User: How does a small helical binder grip a site where charged side chains, exposed backbone and hydrophobic groups sit side by side, mostly on loops? The target is an HD domain protein from Eubacterium.

Target sequence: MTRYNRILKNSQYSKYMSDLAKKEEERIFCIHDIEHCLDVARISYILALENDIKIDKDIVYGAALLHDIGRAISVENHEIESVKTAREILKKCEYTENEINLICNAIESHREKSSELKDLSDILAVADKISRQCYSCKAVDQCYWSDSKKNMEIEY

Starting 70-residue minibinder: QYHHVLTREEMKQLAMAAMRKAKQEPTLDAQLRVFEEEMARVARRLPPESLELHSRVAATSAQEIREANQ

Predicted structure:
């Protein structure tokens, strides 16, 4: 079993994703769920391949599967709890300490803008943005995002 | 006046209307202020049983407004 499939089957991960699904029931636009995480994973890996960024698929998919987990946590120490939780899950899924640090750093910083595709953080940030399927979104006409931010064409 | 307990989808429709009005403002602070004012007007017309759902949807939609301004 691949290491990212160990994440998917991890009971702690399943609990956080279930909690996230309940929080997302009140969300109008851009639902954060496992399908979103998988879109980000696939797009991230395609971006890495297209840009000759040599990074293990287990690292890319691990980062993508875990990148929204903090949205399930509503306590004041949200970022600290998100990093701790991701580290615990990754360790149980046989990721090395160096891989865990790389993934957690990328998740923590992926919300920052980047104009270059150099590393996992850049890839994750770009993939997260372009994963939004506005061209098939039933709420697109009512969406709060500006037209310039909407993804109206398939890029990946 | 709302004479029944609103469904999640009905509450989302009210939040979307408030968001459309908020989107006319040029800054995040103004958008959040208008959104909150509109949702407060909605709350005054709700039965007590819908207020928890209103609070959750309003908070979630305010976060969507913040994200859209990133």
């Amino acid at each position: 079993m691949t290491r990212y499939n160990r994440i998917l089957k991890n009971s702690q991960y399943s609990k956080y994703m279930s909690d996230l699904a309940k929080k997302e029931e009140e969300r109008i636009f851009c639902i954060h769920d496992i399908e979103h995480c998988l879109d980000v994973a696939r797009i991230s890996y395609i971006l890495a391949l297209e840009n000759d960024i040599k990074i293990d698929k287990d690292i890319v998919y691990g980062a993508a599967l875990l990148h929204d987990i903090g949205r399930a946590i509503s306590v004041e120490n949200h970022e600290i709890e998100s990093v701790k939780t991701a580290r615990e899950i990754l360790k149980k899924c046989e990721y090395t300490e160096n891989e865990i640090n790389l993934i957690c750093n990328a998740i923590e910083s992926h919300r920052e803008k980047s104009s270059e595709l150099k590393d996992l953080s850049d890839i994750l940030a770009v993939a997260d943005k372009i994963s939004r399927q506005c061209y098939s979104c039933k709420a697109v006409d009512q969406c709060y995002w500006s037209d310039s931010k909407k993804n109206m064409e398939i890029e990946y | 006046q709302y004479h029944h307990v609103l469904t999640r989808e009905e509450m989302k429709q009210l939040a979307m209307a408030a968001m459309r009005k908020a989107k006319q403002e040029p800054t995040l602070d103004a958008q959040l202020r208008v959104f909150e004012e509109e949702m407060a007007r909605v709350a005054r017309r709700l039965p007590p049983e819908s207020l928890e759902l209103h609070s959750r949807v309003a908070a979630t939609s305010a976060q969507e407004i913040r994200e859209a301004n990133q």

Advisor: It has to bury nonpolar surface without stranding polar groups. One target loop carries Glu25, Glu26, Arg27, Ile28 and Phe29, and another carries Tyr144 and Trp145. All structures and outcomes here are computed, and none is measured. Each mutant is compared with the template, the best design so far.

User: Would changing binder Arg56 to Ser and Glu67 to Val disrupt binding?

Advisor: Yes, predicted binding is severely disrupted, with no reliable pose. In helix 3, Arg56 pairs with target Glu26, and Glu67 with target Arg27 and Arg71. Neither neutral replacement can form these salt bridges, a likely cause.

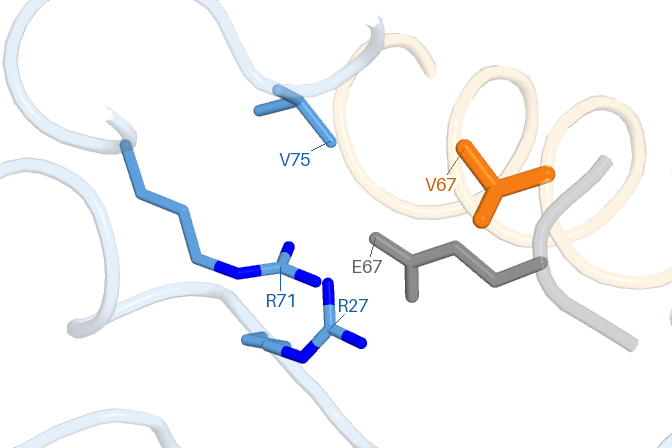
Binder Glu67 to Val near target Arg27, Arg71 and Val75, with the old side chain gray, the new orange and the target blue. Throughout, dashed lines are the polar contacts of just the one model drawn; some don't hold up in repeat predictions, and the text doesn't count them.

User: What happens with Glu64 to Ile and Ile65 to Met?

Advisor: Predicted binding weakens, and the pose is uncertain. Glu64 hydrogen-bonds to the backbone of target Ile28 and Phe29, which an isoleucine side chain cannot do, while Ile65 rests against target Tyr144. Either change could be responsible.

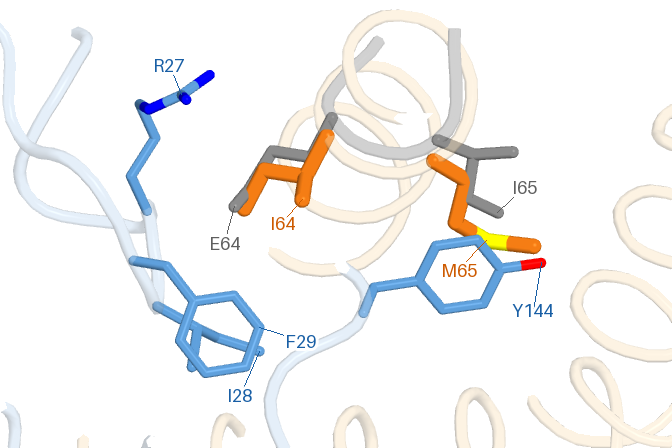
Glu64 to Ile and Ile65 to Met near target Arg27, Ile28, Phe29 and Tyr144.

User: Thr60 to Ser, Ser61 to Ala and Glu64 to Leu would impair recognition. True?

Advisor: Not true; predicted recognition improves, and this becomes the template. Ser60 adds a hydrogen bond to the target's Glu26 backbone, and Ala61, like the serine before it, only grazes target Ile28. Leu64 gives up glutamate's backbone bonds but still lies against target Arg27 and Phe29. Those bonds therefore seem dispensable, though no single change can take the credit.

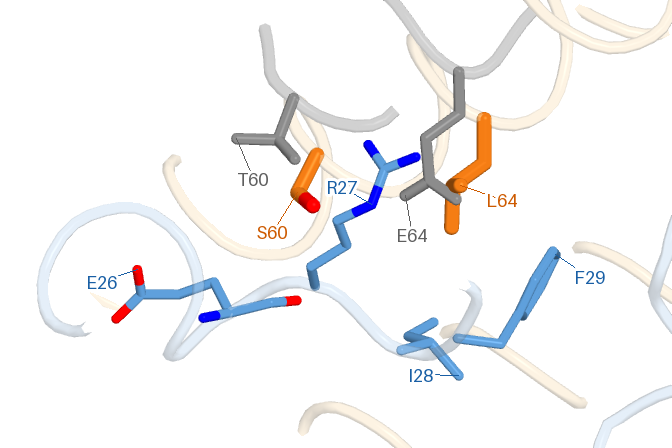
Glu64 to Leu and Thr60 to Ser near target Glu26, Arg27, Ile28 and Phe29.

User: After Arg20 to Lys, Glu67 to Val and Gln70 to Asp, does binding go down?

Advisor: Yes, it is predicted to fall sharply, leaving no dependable pose. In the template, Arg20 of helix 1 touches target Gln142, and terminal Gln70 just brushes target Lys149. Valine again removes Glu67's salt bridge to target Arg27, a recurring suspect.

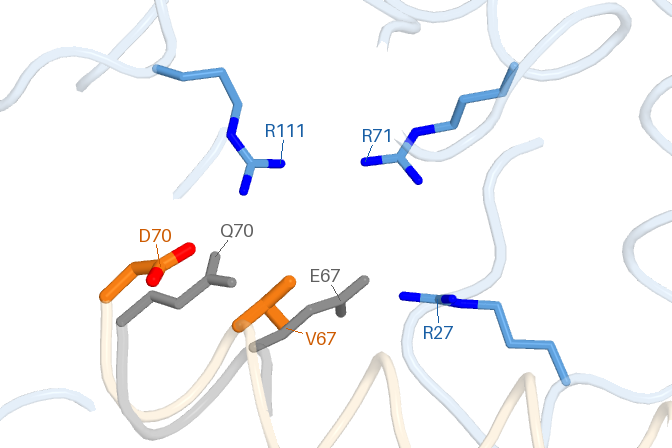
Glu67 to Val and Gln70 to Asp near target Arg27, Arg71 and Arg111.

User: Would Ala15 to Thr, Arg56 to Asn and Val57 to Ala disrupt binding?

Advisor: Yes, modelled binding is weaker. Thr15 makes fuller contact with target Ile28, but the shorter Asn56 and Ala57 scarcely reach target Glu26, and Arg56's salt bridge disappears. Hydrogen bonds elsewhere are both gained and lost. Uncovering Glu26 plausibly outweighs the gains.

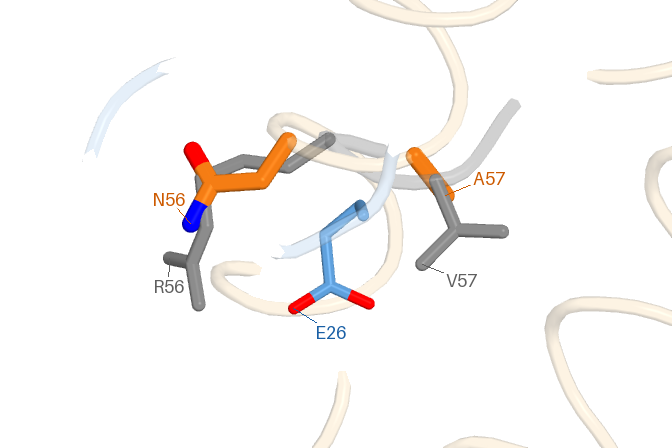
Arg56 to Asn and Val57 to Ala near target Glu26.

User: What happens with Gln31 to Glu, Ala61 to His and Ile65 to Val?

Advisor: Predicted binding gets much weaker, without a trustworthy pose. Gln31, in helix 2, and Ile65 both touch target Tyr144. Adding charge and trimming carbon may spoil that seat, while histidine could crowd target Ile28.

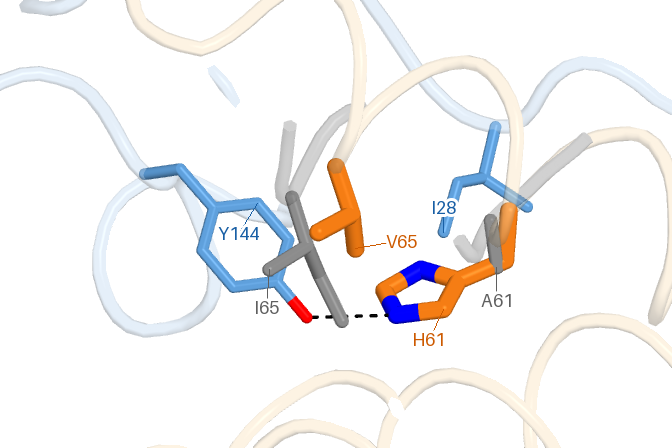
Ala61 to His and Ile65 to Val near target Ile28 and Tyr144.

User: Lys12 to Glu, Leu64 to Met and Gln70 to Leu would impair recognition. True?

Advisor: True, predicted recognition suffers badly, and no clear pose emerges. Lys12, in helix 1, donates hydrogen bonds to the backbone of target Glu25 and Arg27. Glutamate cannot, and probably repels this acidic stretch. Replacing Leu64 against target Phe29, or the peripheral Gln70, may also contribute.

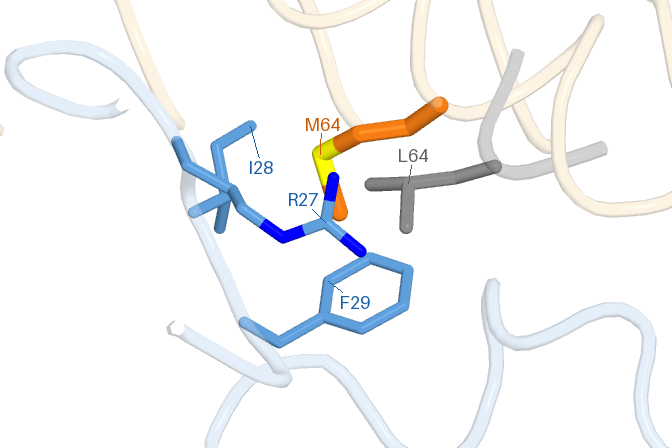
Leu64 to Met near target Arg27, Ile28 and Phe29.

User: After Met16 to Val and Gln31 to Leu, does binding drop?

Advisor: Yes, steeply in the prediction, and the placement is unreliable. Met16 spans target Ile28, Ala139 and Gln142, probably too far for valine. Leucine also removes Gln31's polar amide beside target Tyr144.

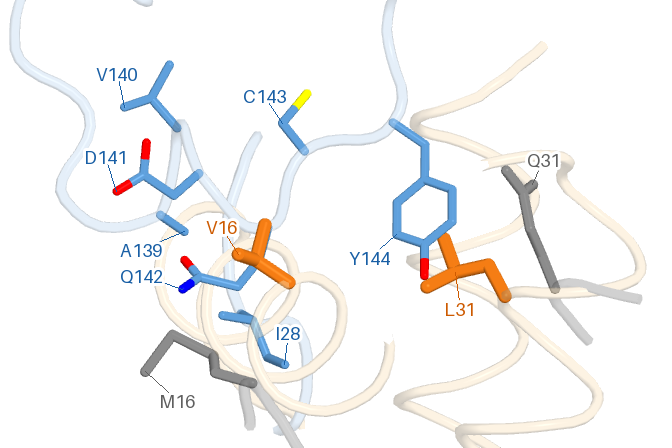
Met16 to Val and Gln31 to Leu, laid onto the template's pose, near target Ile28, Ala139, Gln142 and Tyr144.

User: Would Arg20 to Asn and Glu67 to Trp disrupt binding?

Advisor: Yes, computed binding is far weaker. Asn20 keeps contact with target Gln142 and adds a hydrogen bond. Trp67 reaches target Cys30, Arg132 and Trp145 but forfeits the salt bridge to Arg27. New contacts apparently cannot replace that charge pairing, though losing Arg20 may matter too.

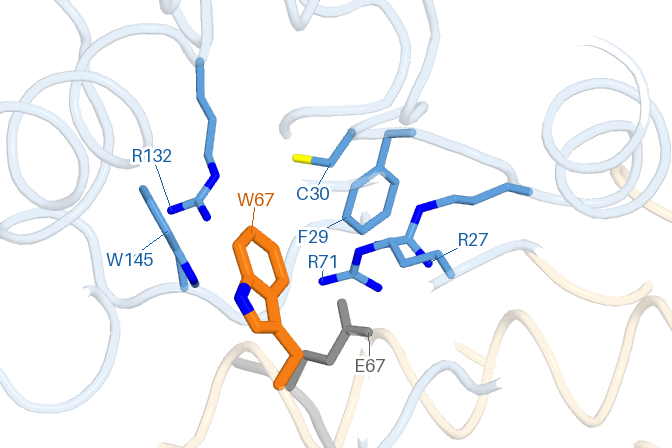
Glu67 to Trp near target Arg27, Cys30, Arg132 and Trp145.

User: What happens with Met11 to Leu and Ala17 to Val?

Advisor: Predicted binding improves greatly, and this becomes the template. Neither helix 1 position touches the target steadily, before or after. Binder Arg8 and Leu53 gain contact with target Glu26. The helices may settle differently, but contacts alone hardly explain so large a gain.

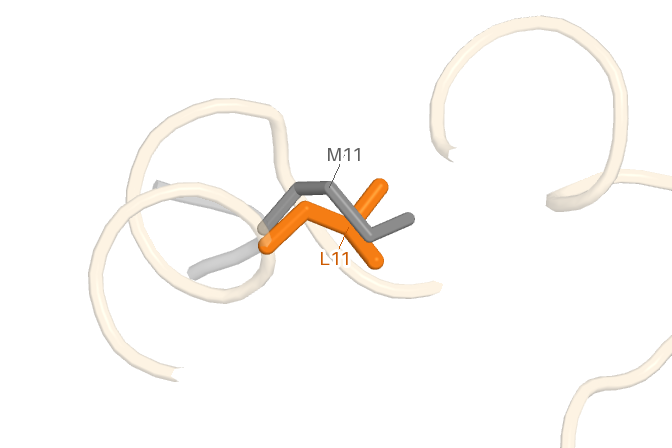
Met11 to Leu, with no target residue close enough to draw.

User: Leu53 to Val and Ala68 to Ile would impair recognition. True?

Advisor: True, predicted recognition is far poorer, with the pose in doubt. Valine may fall short of Leu53's contact with target Glu26. Ala68 nestles against target Tyr144 and Trp145, where isoleucine may be too bulky.

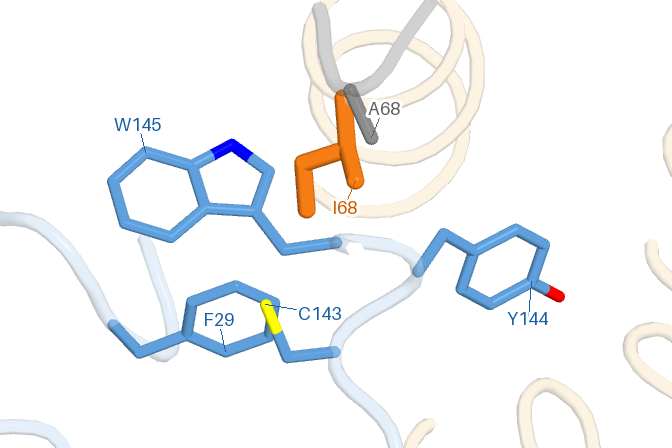
Ala68 to Ile near target Phe29, Tyr144 and Trp145.

User: After Ala62 to Leu, Gln63 to Glu and Leu64 to Glu, does binding go down?

Advisor: Yes, a large drop is predicted. Position 62 stays clear of the target, Glu63 newly touches target Val75, and Glu64 regains its backbone bonds to target Ile28 and Phe29. Those bonds may not repay the cost of stripping water from a carboxylate, although the other changes cloud the comparison.

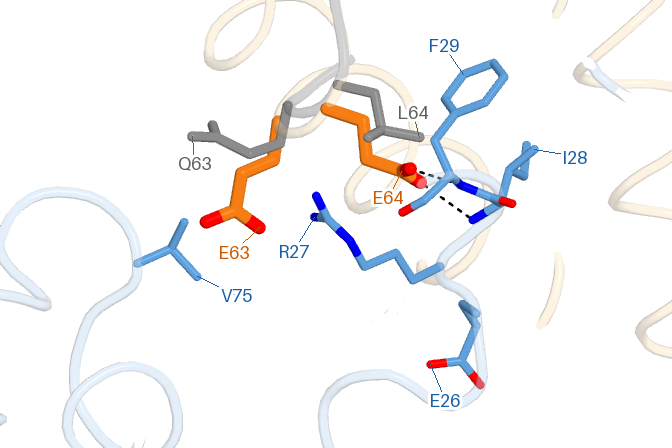
Leu64 to Glu and Gln63 to Glu near target Arg27, Ile28, Phe29 and Val75.

User: Would Arg8 to Lys, Arg56 to Lys and Ile65 to Asp disrupt binding?

Advisor: Yes, severely in the prediction, and no convincing pose remains. Arg8 pairs with target Glu25 and Glu26, and Arg56 with Glu26. Lysine keeps the charge but lacks arginine's broad hydrogen-bonding head. Aspartate, replacing a hydrophobic contact with target Tyr144, could equally explain the loss.

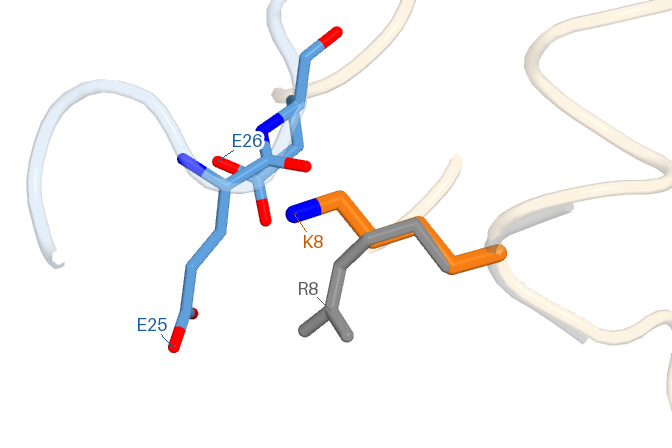
Arg8 to Lys, laid onto the template's pose, near target Glu25 and Glu26.

User: What happens with Lys23 to Ala and Glu36 to Arg?

Advisor: Predicted binding weakens greatly. Ala23 still touches target Tyr144 but loses Lys23's hydrogen bonds to the backbone of target Asp141 and Cys143. These seem to matter more than relieving repulsion from target Lys150. Neither residue at 36 contacts the target steadily, though an indirect effect is possible.

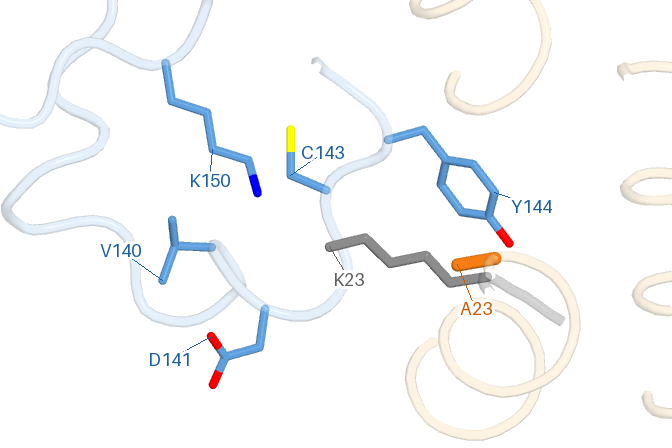
Lys23 to Ala near target Asp141, Cys143, Tyr144 and Lys150.

User: Arg20 to Tyr, Arg56 to Lys and Val57 to Ile would impair recognition. True?

Advisor: True, predicted recognition deteriorates sharply, with no secure pose. Arg56 and Val57 both meet target Glu26, and even similar replacements may upset that fit. Tyrosine could also sit poorly where Arg20 meets target Gln142.

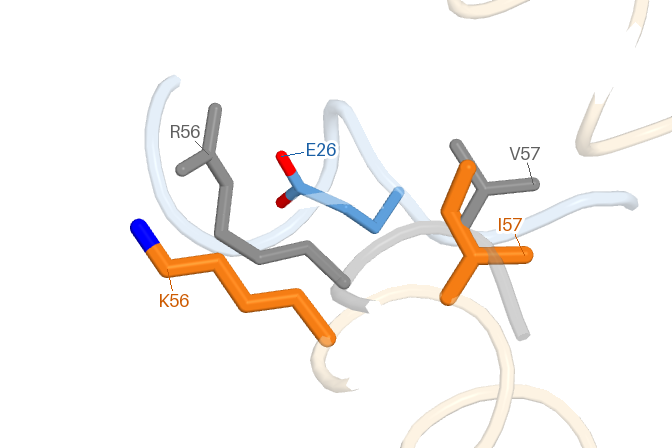
Arg56 to Lys and Val57 to Ile near target Glu26.

User: After Arg8 to Leu, Lys12 to Ala and Leu53 to Phe, does binding drop?

Advisor: Yes, modelled binding falls heavily, and the pose is unresolved. All three original residues touch target Glu26. The replacements cannot supply Arg8's salt bridges or Lys12's bond to the target's Glu25 backbone, probably leaving that acidic patch short of partners.

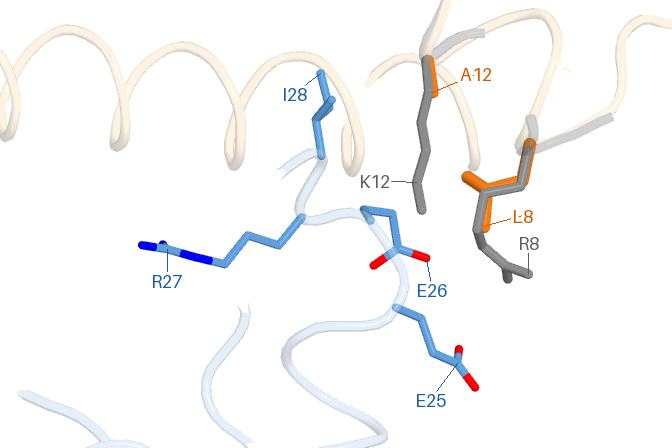
Lys12 to Ala and Arg8 to Leu, laid onto the template's pose, near target Glu25, Glu26, Arg27 and Ile28.

User: Which design is best overall?

Advisor: The one carrying Met11 to Leu, Ala17 to Val, Thr60 to Ser, Ser61 to Ala and Glu64 to Leu. It is predicted to bind far better than the start, with a confidently modelled interface.

Final sequence: QYHHVLTREELKQLAMVAMRKAKQEPTLDAQLRVFEEEMARVARRLPPESLELHSRVAASAAQLIREANQ

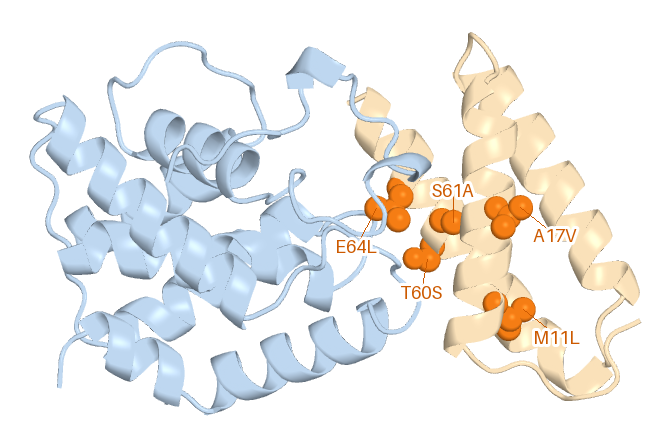
The final complex, with the target pale blue, the binder pale orange and the changed side chains as orange spheres.

User: What does this target want from a binder?

Advisor: Every mutant combines changes, so individual preferences are inferences. The predictions favor matched charges: binder Arg8 and Arg56 against the target's Glu25 and Glu26 patch, and Glu67 against target Arg27 and Arg71. They favor hydrogen-bond donors for the target's loop backbone, supplied by Lys12, Lys23 and Ser60.

They also favor well-sized nonpolar contacts: Met16 on target Ile28, Met19 and Leu64 on Phe29, and Leu53 and Val57 beside Glu26. Around target Tyr144 they favor Ile65, neutral Gln31 and small Ala68. Away from the interface, the Leu11 and Val17 pair is worth keeping.

They argue against removing salt bridges, shortening the lysines, placing acids at 12 or 65, and adding bulk at 68. Extra contacts elsewhere do not appear to make up for an unpartnered charge.